# Designing an antibody against a phage head-tail adapter protein

The surface our antibody Fv covers is a patchwork of strands, loops and short helices, where exposed isoleucines and phenylalanines lie among lysines. It belongs to a head-tail adapter protein from a Lactococcus phage, possibly just one domain of it.

Target: MSVINLLETIAPDVKVVFKDKQNKTIIKWKQGFDTKILDPTFKFKKILTLDPERADYITVIVGD

Starting design: VH: EVQLVESGGGLVQPGGSLRLSCAASGFEFKYAFMHWVRQAPGKGLEWVASIYTYTGYTSYADSVKGRFTISADTSKNTAYLQMNSLRAEDTAVYYCARSGNDDDDFWKFYYMVYWGQGTLVTVSS VL: DIQMTQSPSSLSASVGDRVTITCRASQSVDDDYLAWYQQKPGKAPKLLIYSASTLQSGVPSRFSGSRSGTDFTLTISSLQPEDFATYYCQQLNFPPPYTFGQGTKVELK

In silico complex, binder last:
């Protein structure tokens, strides 16, 4: 599953923190933002883990 | 200690060019929003340009589109503002600003949290 | 584009006074994209409040922010000598532009 596949499935106003494998924050995303900021390569990165434990945002680790 | 230091300001004639630099220390630019904000003498703050350093996504105020180019070199932790076709109304102190660091509150990622002390650009005959 | 209209342009106040500054947005702005800054002469702006009401680290609790409709308010509950400065609001709705209010100068009476 890729970043763009996730963004197609989550509801409006859902918040996502995308992190790299070193747990460094890549971007803090709110559903409804213009996806141009993710162009072109980030959209297609693979989702490695998805942690929905927080009420206010989900944490997503991405890889290549 | 996070610091931003602008340089490259000076006196330039109308129609001239100038390149501003914003050197960072105390953090890296890999995943950052960097901004240029200007303030004409005795006037308020005006946003000029922004870049998201990871993707290279850029945006510009209408007053500078086509004349100014923001860029970043993440290996040098430095952002740049190339200013071409300068006009008298571009006379201002130019500040660079950076979004919040990792592990900050969710929304601080988008706010202008860290500011340099500015560099003066004077466009005059 | 969202215009931010700040009022008043200036005010005179004494130490200990309650000070209120308002920014009005020309269209709806999410609380999550509204900031307040303090600027002293010859210095860079300093972030005071983000997300309309959240204090930045190290900012004294006498500063607060609130919203009513399209009106955003910065309040200083008891003005101190170091609070004489110019204050700016900024909206940061994505996509840009990220517009500032015109500023409010707070002066000693």
């Amino acid at each position: 599953m890729s970043v763009i596949n996730l963004l197609e499935t989550i509801a409006p106003d859902v918040k996502v923190v995308f992190k790299d494998k070193q747990n460094k924050t890549i971007i803090k995303w709110k559903q409804g933002f213009d996806t141009k900021i993710l162009d072109p390569t980030f959209k297609f990165k693979k989702i490695l883990t998805l942690d929905p434990e927080r009420a206010d945002y989900i944490t997503v680790i991405v890889g290549d | 200690e996070v610091q931003l230091v602008e340089s490259g300001g000076g006196l330039v004639q109308p129609g001239g060019s100038l390149r501003l630099s914003c050197a960072a220390s105390g953090f890296e630019f890999k995943y950052a929003f960097m901004h240029w904000v200007r303030q004409a003498p005795g006037k308020g703050l005006e946003w000029v340009a922004s870049i998201y350093t990871y993707t290279g996504y850029t945006s510009y105020a209408d007053s500078v589109k086509g004349r100014f180019t923001i860029s970043a070199d993440t290996s040098k932790n430095t952002a740049y503002l190339q200013m071409n076709s300068l006009r008298a109304e571009d006379t201002a102190v130019y500040y660079c600003a950076r979004s919040g660091n990792d592990d900050d509150d969710f929304w601080k990622f988008y706010y202008m949290v860290y500011w340099g002390q500015g560099t003066l650009v004077t466009v005059s005959s | 584009d969202i215009q931010m209209t700040q009022s008043p342009s200036s005010l005179s106040a004494s130490v200990g006074d309650r000070v209120t500054i308002t920014c009005r947005a020309s269209q709806s702005v999410d609380d999550d994209y509204l900031a307040w800054y303090q600027q002293k002469p010859g210095k860079a702006p300093k972030l005071l409040i983000y997300s309309a009401s959240t204090l930045q680290s190290g900012v004294p609790s006498r500063f607060s922010g609130s919203r009513s409709g399209t009106d955003f308010t910065l309040t200083i509950s008891s003005l101190q000598p170091e609070d004489f400065a110019t204050y700016y609001c900024q909206q940061l709705n994505f996509p840009p532009p990220y517009t500032f209010g015109q500023g409010t100068k707070v002066e000693l009476k």

Binder residues carry H: for the heavy chain or L: for the light chain, and target residues have no prefix. Numbering runs sequentially along each chain. All structures and outcomes here come from computation, with nothing measured by experiment. Each mutant is made from, and compared with, the working design, meaning the best so far.

## The rim, from K24 to K30

Problem: Neither H:E28 in CDR-H1 nor H:V113 in CDR-H3 touches the target steadily. What do H:E28T and H:V113A do?

Solution: Predicted affinity rises, and this mutant becomes the working design. H:T28 just grazes K24 and H:A113 makes no lasting contact, so the contacts leave the gain unexplained.

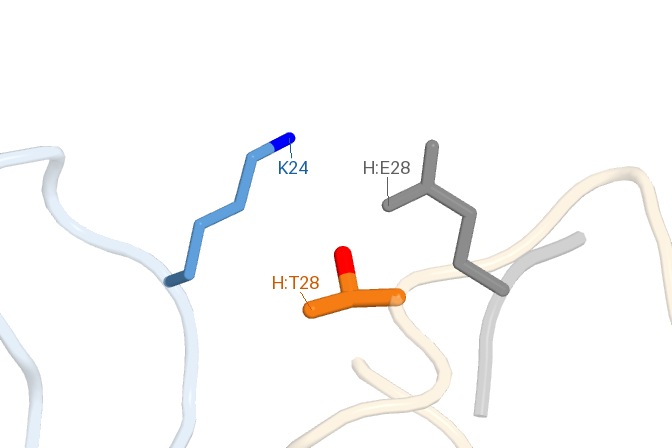
H:E28T beside K24, with the old side chain in gray, the new one in orange and the target in blue. Each close-up shows one of several predicted models, with close polar atoms joined by dashes; the text goes by what most predictions agree on, which may be fewer bonds.

Problem: H:W107 rests against K15, K30 and F33, L:Y33 hydrogen-bonds to K30, and H:N101 has no regular partner. How do H:N101E, H:W107Y and L:Y33D fare?

Solution: The mutant is less likely to bind, by the model. H:Y107 hydrogen-bonds to K15 and L:D33 forms a salt bridge with K30, but position H:107 loses F33 and H:D105 loses its backbone bond to K28. Exposed polar pairs compete with water and may not repay these losses.

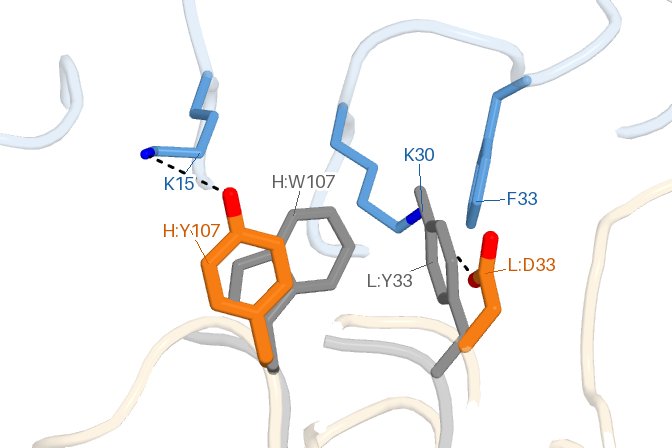
H:W107Y and L:Y33D with K15, K30 and F33.

## The strand around I26 and K28

Problem: H:Y52 bonds to the I26 backbone and covers I27 and I37. H:Y54 meets I26, F42 and K45, while H:Y110 bonds to the K28 backbone and lies against K28 and F33. What follows from H:Y52L, H:Y54A and H:Y110D?

Solution: Predicted affinity falls steeply, and no reliable pose emerges. Removing these rings together probably strips away too much nonpolar contact.

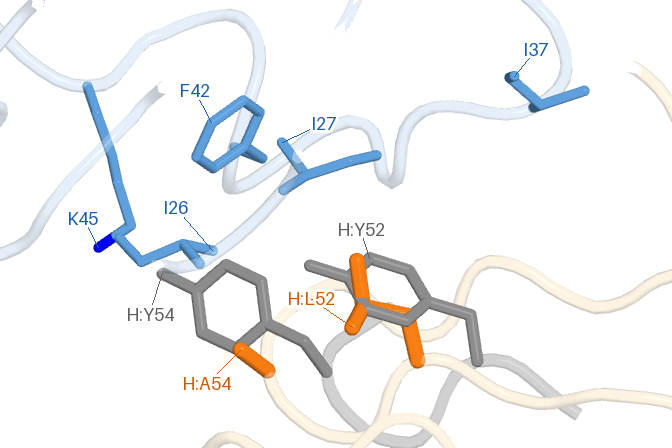
H:Y52L and H:Y54A near I26, I27, I37 and F42.

Problem: H:Y31 hydrogen-bonds to D20 and lies along K24 to I26, H:Y57 contacts K36 and I37, and H:F109 covers T25, I27 and K28. What about H:Y31N, H:Y57W and H:F109L?

Solution: By the model, binding becomes far less likely, with the placement uncertain. Asparagine and leucine may cover too little, or tryptophan may crowd its site.

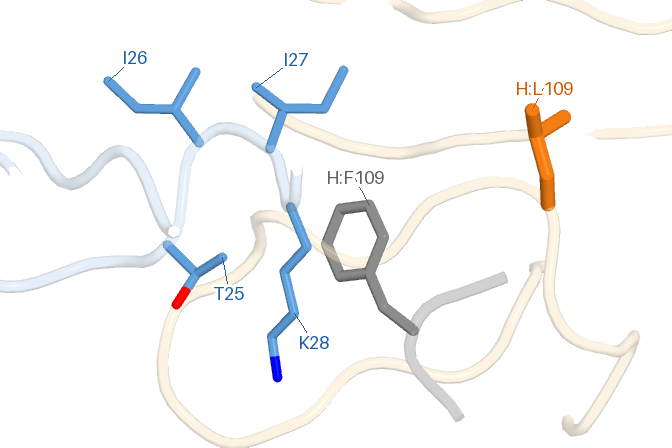
H:F109L beside T25 to K28, laid onto the earlier design's pose.

Problem: In CDR-H3, H:D102 has no steady contact and H:D103 only brushes K28. What is the effect of H:D102N and H:D103Y?

Solution: Predicted affinity drops sharply, and the complex is poorly defined. The sparse contacts do not explain this. The aspartates may shape the loop or complement the nearby lysines from a distance.

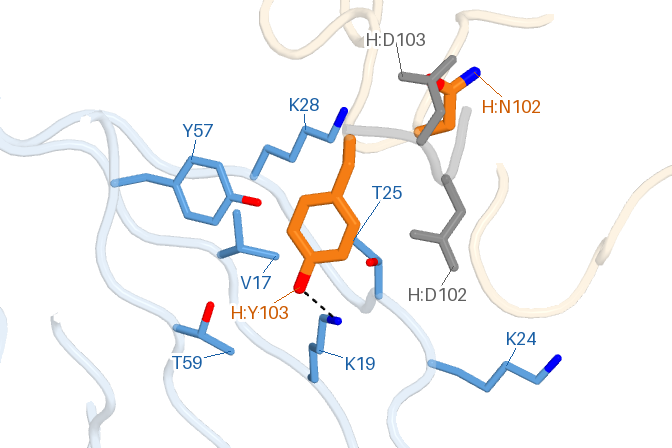
H:D102N and H:D103Y near K19, T25 and K28.

Problem: H:Y31 bonds to D20, the H:D105 backbone to K28, and H:Y110 to the K28 backbone. How does a mutant with H:Y31I, H:D105H and H:Y110F compare?

Solution: It is much less likely to bind, by the model, and finds no dependable pose. Both tyrosine hydroxyls and a negative charge disappear, and any of these could matter.

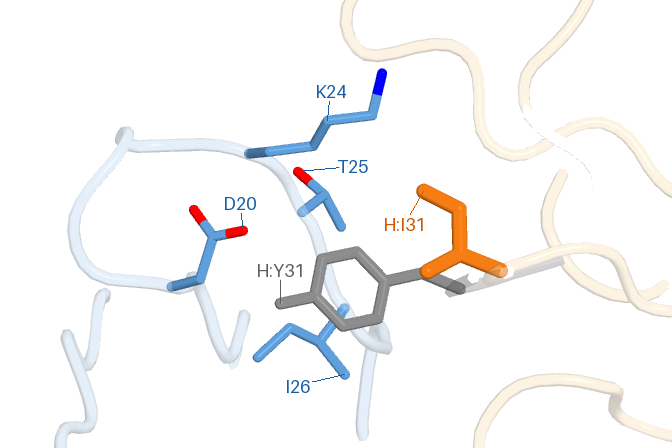
H:Y31I with D20, K24, T25 and I26.

Problem: H:F106 nestles among K15, V17, K28, W29 and Y57, while H:D103 grazes K28. What happens with H:D103E and H:F106L?

Solution: There is a large fall in predicted affinity, and no trustworthy pose. Charge is conserved, so the likelier cause is leucine failing to fill the ring's site, though the longer acid could contribute.

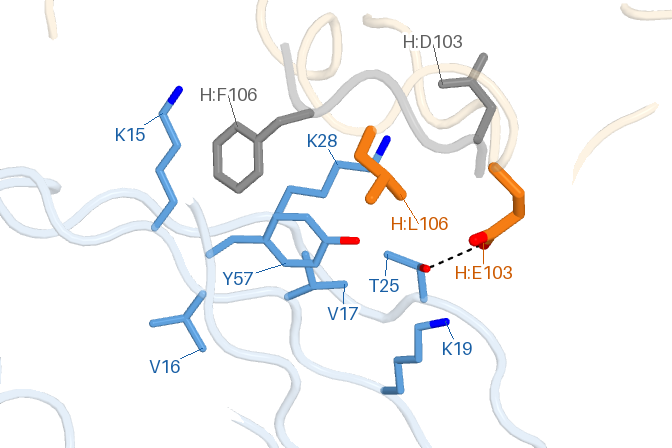
H:F106L and H:D103E near K15, V17, K28 and Y57.

## The patch around I37

Problem: In CDR-H2, H:T55 hydrogen-bonds to the I37 backbone and touches L38 and D39, while H:Y57 leans on K36 and I37. Where do H:T55I and H:Y57V lead?

Solution: Predicted affinity falls a long way, leaving the binder's position unresolved. Isoleucine lacks threonine's hydroxyl and valine has little reach, so both holds on this helix may weaken.

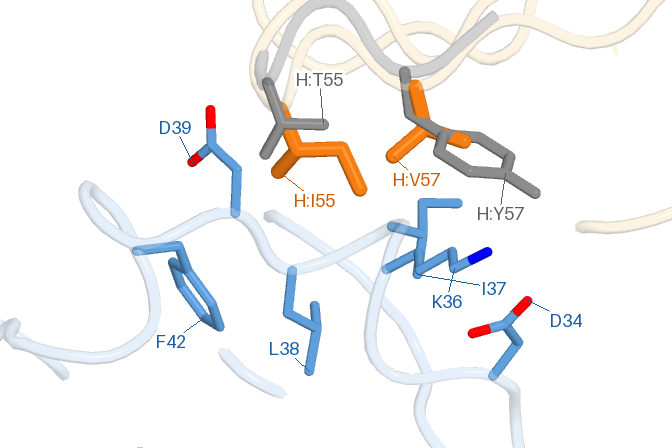
H:T55I and H:Y57V along K36 to D39, laid onto the earlier design's pose.

Problem: H:Y52 hydrogen-bonds to the I26 backbone, and L:Y33 to K30. What comes of removing their hydroxyls with H:Y52F and L:Y33F?

Solution: The mutant is more likely to bind, by the model, and takes over as the working design. H:F52 sits against I26, I27 and I37, and L:F33 against the target's F33. Plain rings seem to suit these greasy neighbours, although the two effects cannot be separated.

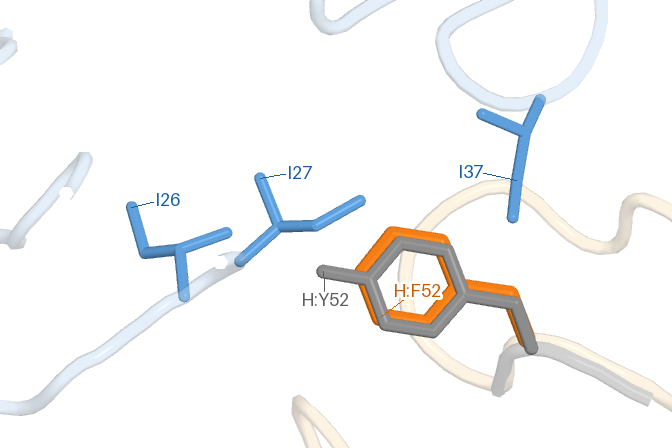
H:Y52F against I26, I27 and I37.

Problem: H:T28 grazes K24, H:F52 covers I26, I27 and I37, and H:D102 now hydrogen-bonds to T25. How do H:T28S, H:F52D and H:D102L play out?

Solution: Predicted affinity plunges, and no convincing pose remains. Burying aspartate among isoleucines is probably costly, and leucine cannot make a side-chain bond to T25.

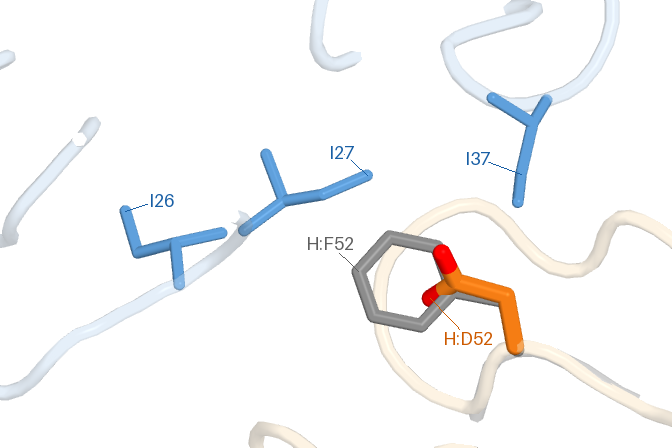
H:F52D among I26, I27 and I37, laid onto the earlier design's pose.

Problem: H:F33 contacts I27 and I37, whereas L:A52 and L:L92 have no stable target contact. What results from H:F33L, L:A52I and L:L92A?

Solution: Predicted affinity rises, and all these substitutions enter the working design. H:L33 only skims I37, and the new light-chain residues still lack partners. However, L:F94 reaches I27 and L:D31 meets K30, despite nearing the like-charged D13. H:W107 loses F33 and H:F109 loses T25. Smaller side chains may let the light chain settle closer.

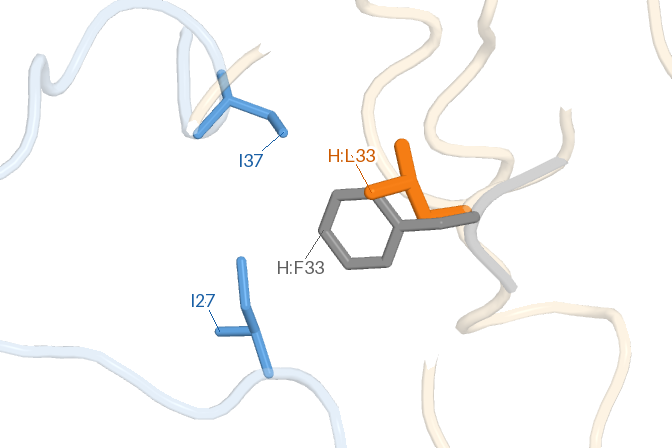
H:F33L beside I27 and I37.

## CDR-H3 and its neighbours

Problem: The H:D103 backbone now bonds to K28. H:Y110 bonds to the backbone of K28 and W29 and lies against K28 and F33. What do H:D103Y and H:Y110E change?

Solution: Binding is far less likely, by the model, with no settled pose. Glutamate might seem a match for lysines, but it probably cannot replace a ring that both covers the surface and bonds to the backbone.

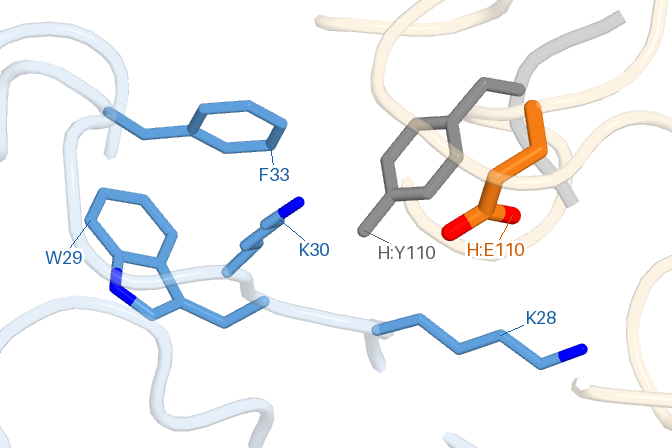
H:Y110E with K28, W29, K30 and F33.

Problem: H:F106 occupies its site beside V17 and W29, H:F109 covers I27 and K28, and L:P95 touches D34 and I37. What is the outcome of H:F106Y, H:F109L and L:P95T?

Solution: Predicted affinity falls heavily. H:Y106 keeps only K28 and Y57, H:L109 only I27, and L:T95 only D34. Neighbouring contacts thin out too, though L:D32 gains a salt bridge with K30. The added hydroxyl may keep the ring from seating fully.

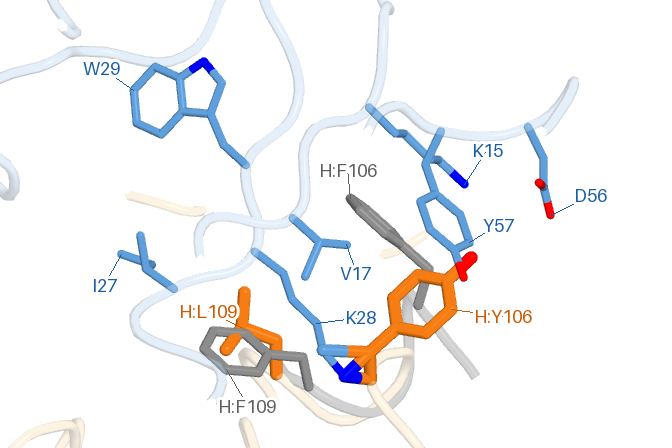
H:F106Y and H:F109L near V17, I27, K28, W29 and Y57.

Problem: H:T55 bonds to the backbone at I37, and H:Y110 to that at K28 and W29. How does pairing H:T55K with H:Y110E turn out?

Solution: The model rates binding much less likely and cannot place the mutant confidently. Long, charged side chains probably disrupt both backbone anchors.

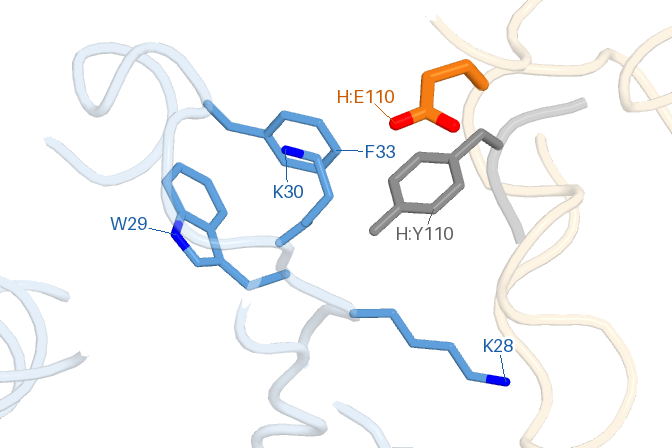
H:Y110E beside K28 to K30 and F33, laid onto the earlier design's pose.

Problem: H:D104 lightly touches the target's Y57, and H:D105 does the same to K28. What follows H:D104I and H:D105E?

Solution: Down goes predicted affinity, by a wide margin. H:I104 grazes K28, the H:E105 backbone bonds to it, and H:W107 regains F33. Yet the light chain loses packing against K30, I27 and I37, suggesting that an altered loop shifts the whole fit.

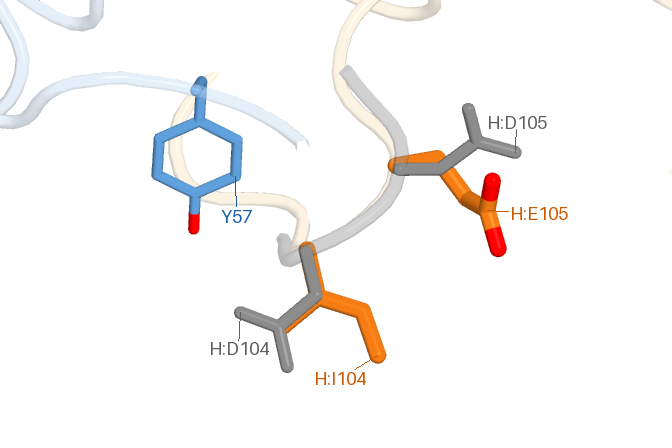
H:D104I and H:D105E near the target's Y57.

Problem: H:D105 brushes K28, and H:F106 lies between K15, V17, K28, W29 and Y57. What about H:D105K with H:F106Y?

Solution: Predicted affinity again falls steeply, this time without a credible pose. The new lysine may repel the target's lysines, and tyrosine may fit the ring's site poorly.

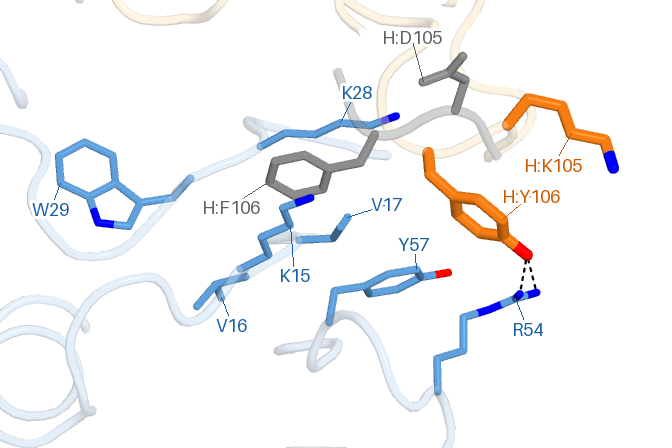
H:D105K and H:F106Y near K15, V17, K28 and W29.

## The edge at K36

Problem: H:Y57 rests on K36 and I37, and H:N101 just reaches K28. How do H:Y57Q and H:N101Y compare?

Solution: This mutant is less likely to bind, by the model. H:Q57 keeps both contacts and adds a hydrogen bond to the D39 backbone, while H:Y101 finds no steady partner. Elsewhere, H:Y31 loses K24, L:F94 loses I27 and L:P95 loses I37, which may outweigh the new bond.

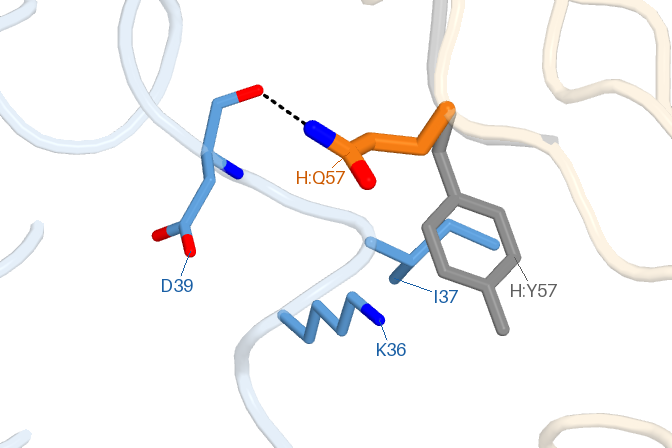
H:Y57Q with K36, I37 and D39.

## What this target wants

The best design carries H:E28T, H:F33L, H:Y52F, H:V113A, L:Y33F, L:A52I and L:L92A. Its modelled interface is confident, and its predicted affinity is far above that of the start.

Final design: VH: EVQLVESGGGLVQPGGSLRLSCAASGFTFKYALMHWVRQAPGKGLEWVASIFTYTGYTSYADSVKGRFTISADTSKNTAYLQMNSLRAEDTAVYYCARSGNDDDDFWKFYYMAYWGQGTLVTVSS VL: DIQMTQSPSSLSASVGDRVTITCRASQSVDDDFLAWYQQKPGKAPKLLIYSISTLQSGVPSRFSGSRSGTDFTLTISSLQPEDFATYYCQQANFPPPYTFGQGTKVELK

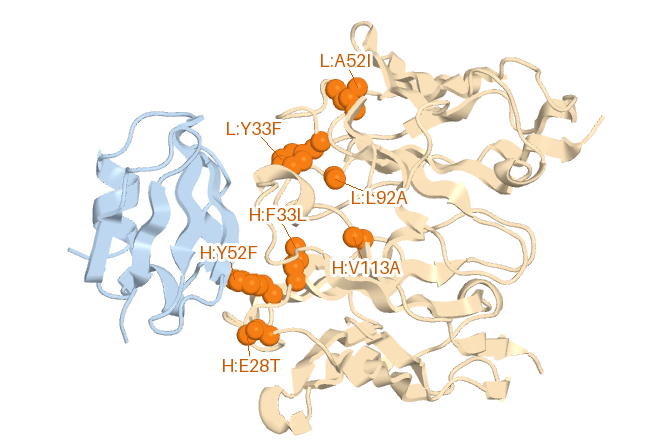
The final complex, with the target pale blue, the binder pale orange and side chains that differ from the start as orange spheres.

Because substitutions come in groups, preferences at single positions remain inferences. The predictions favor aromatic cover of the nonpolar surface: H:F52, H:Y54 and L:F94 around I26, I27 and I37, H:F109 over I27 and K28, and L:F33 against F33. They favor phenylalanine at H:106 beside V17 and W29, with tryptophan at H:107 along K15 and K30.

They also favor hydroxyl-bearing residues at the polar anchors: H:Y31 at D20, H:T55 at the I37 backbone and H:Y110 at the backbone of K28 and W29. Keeping H:Y57 and the aspartates from H:D102 to H:D105 looks prudent, while H:33 accepts the smaller leucine.

The changes to avoid, by these predictions, are putting charge among the isoleucines, shrinking the central rings, and trading broad packing for an extra hydrogen bond or salt bridge.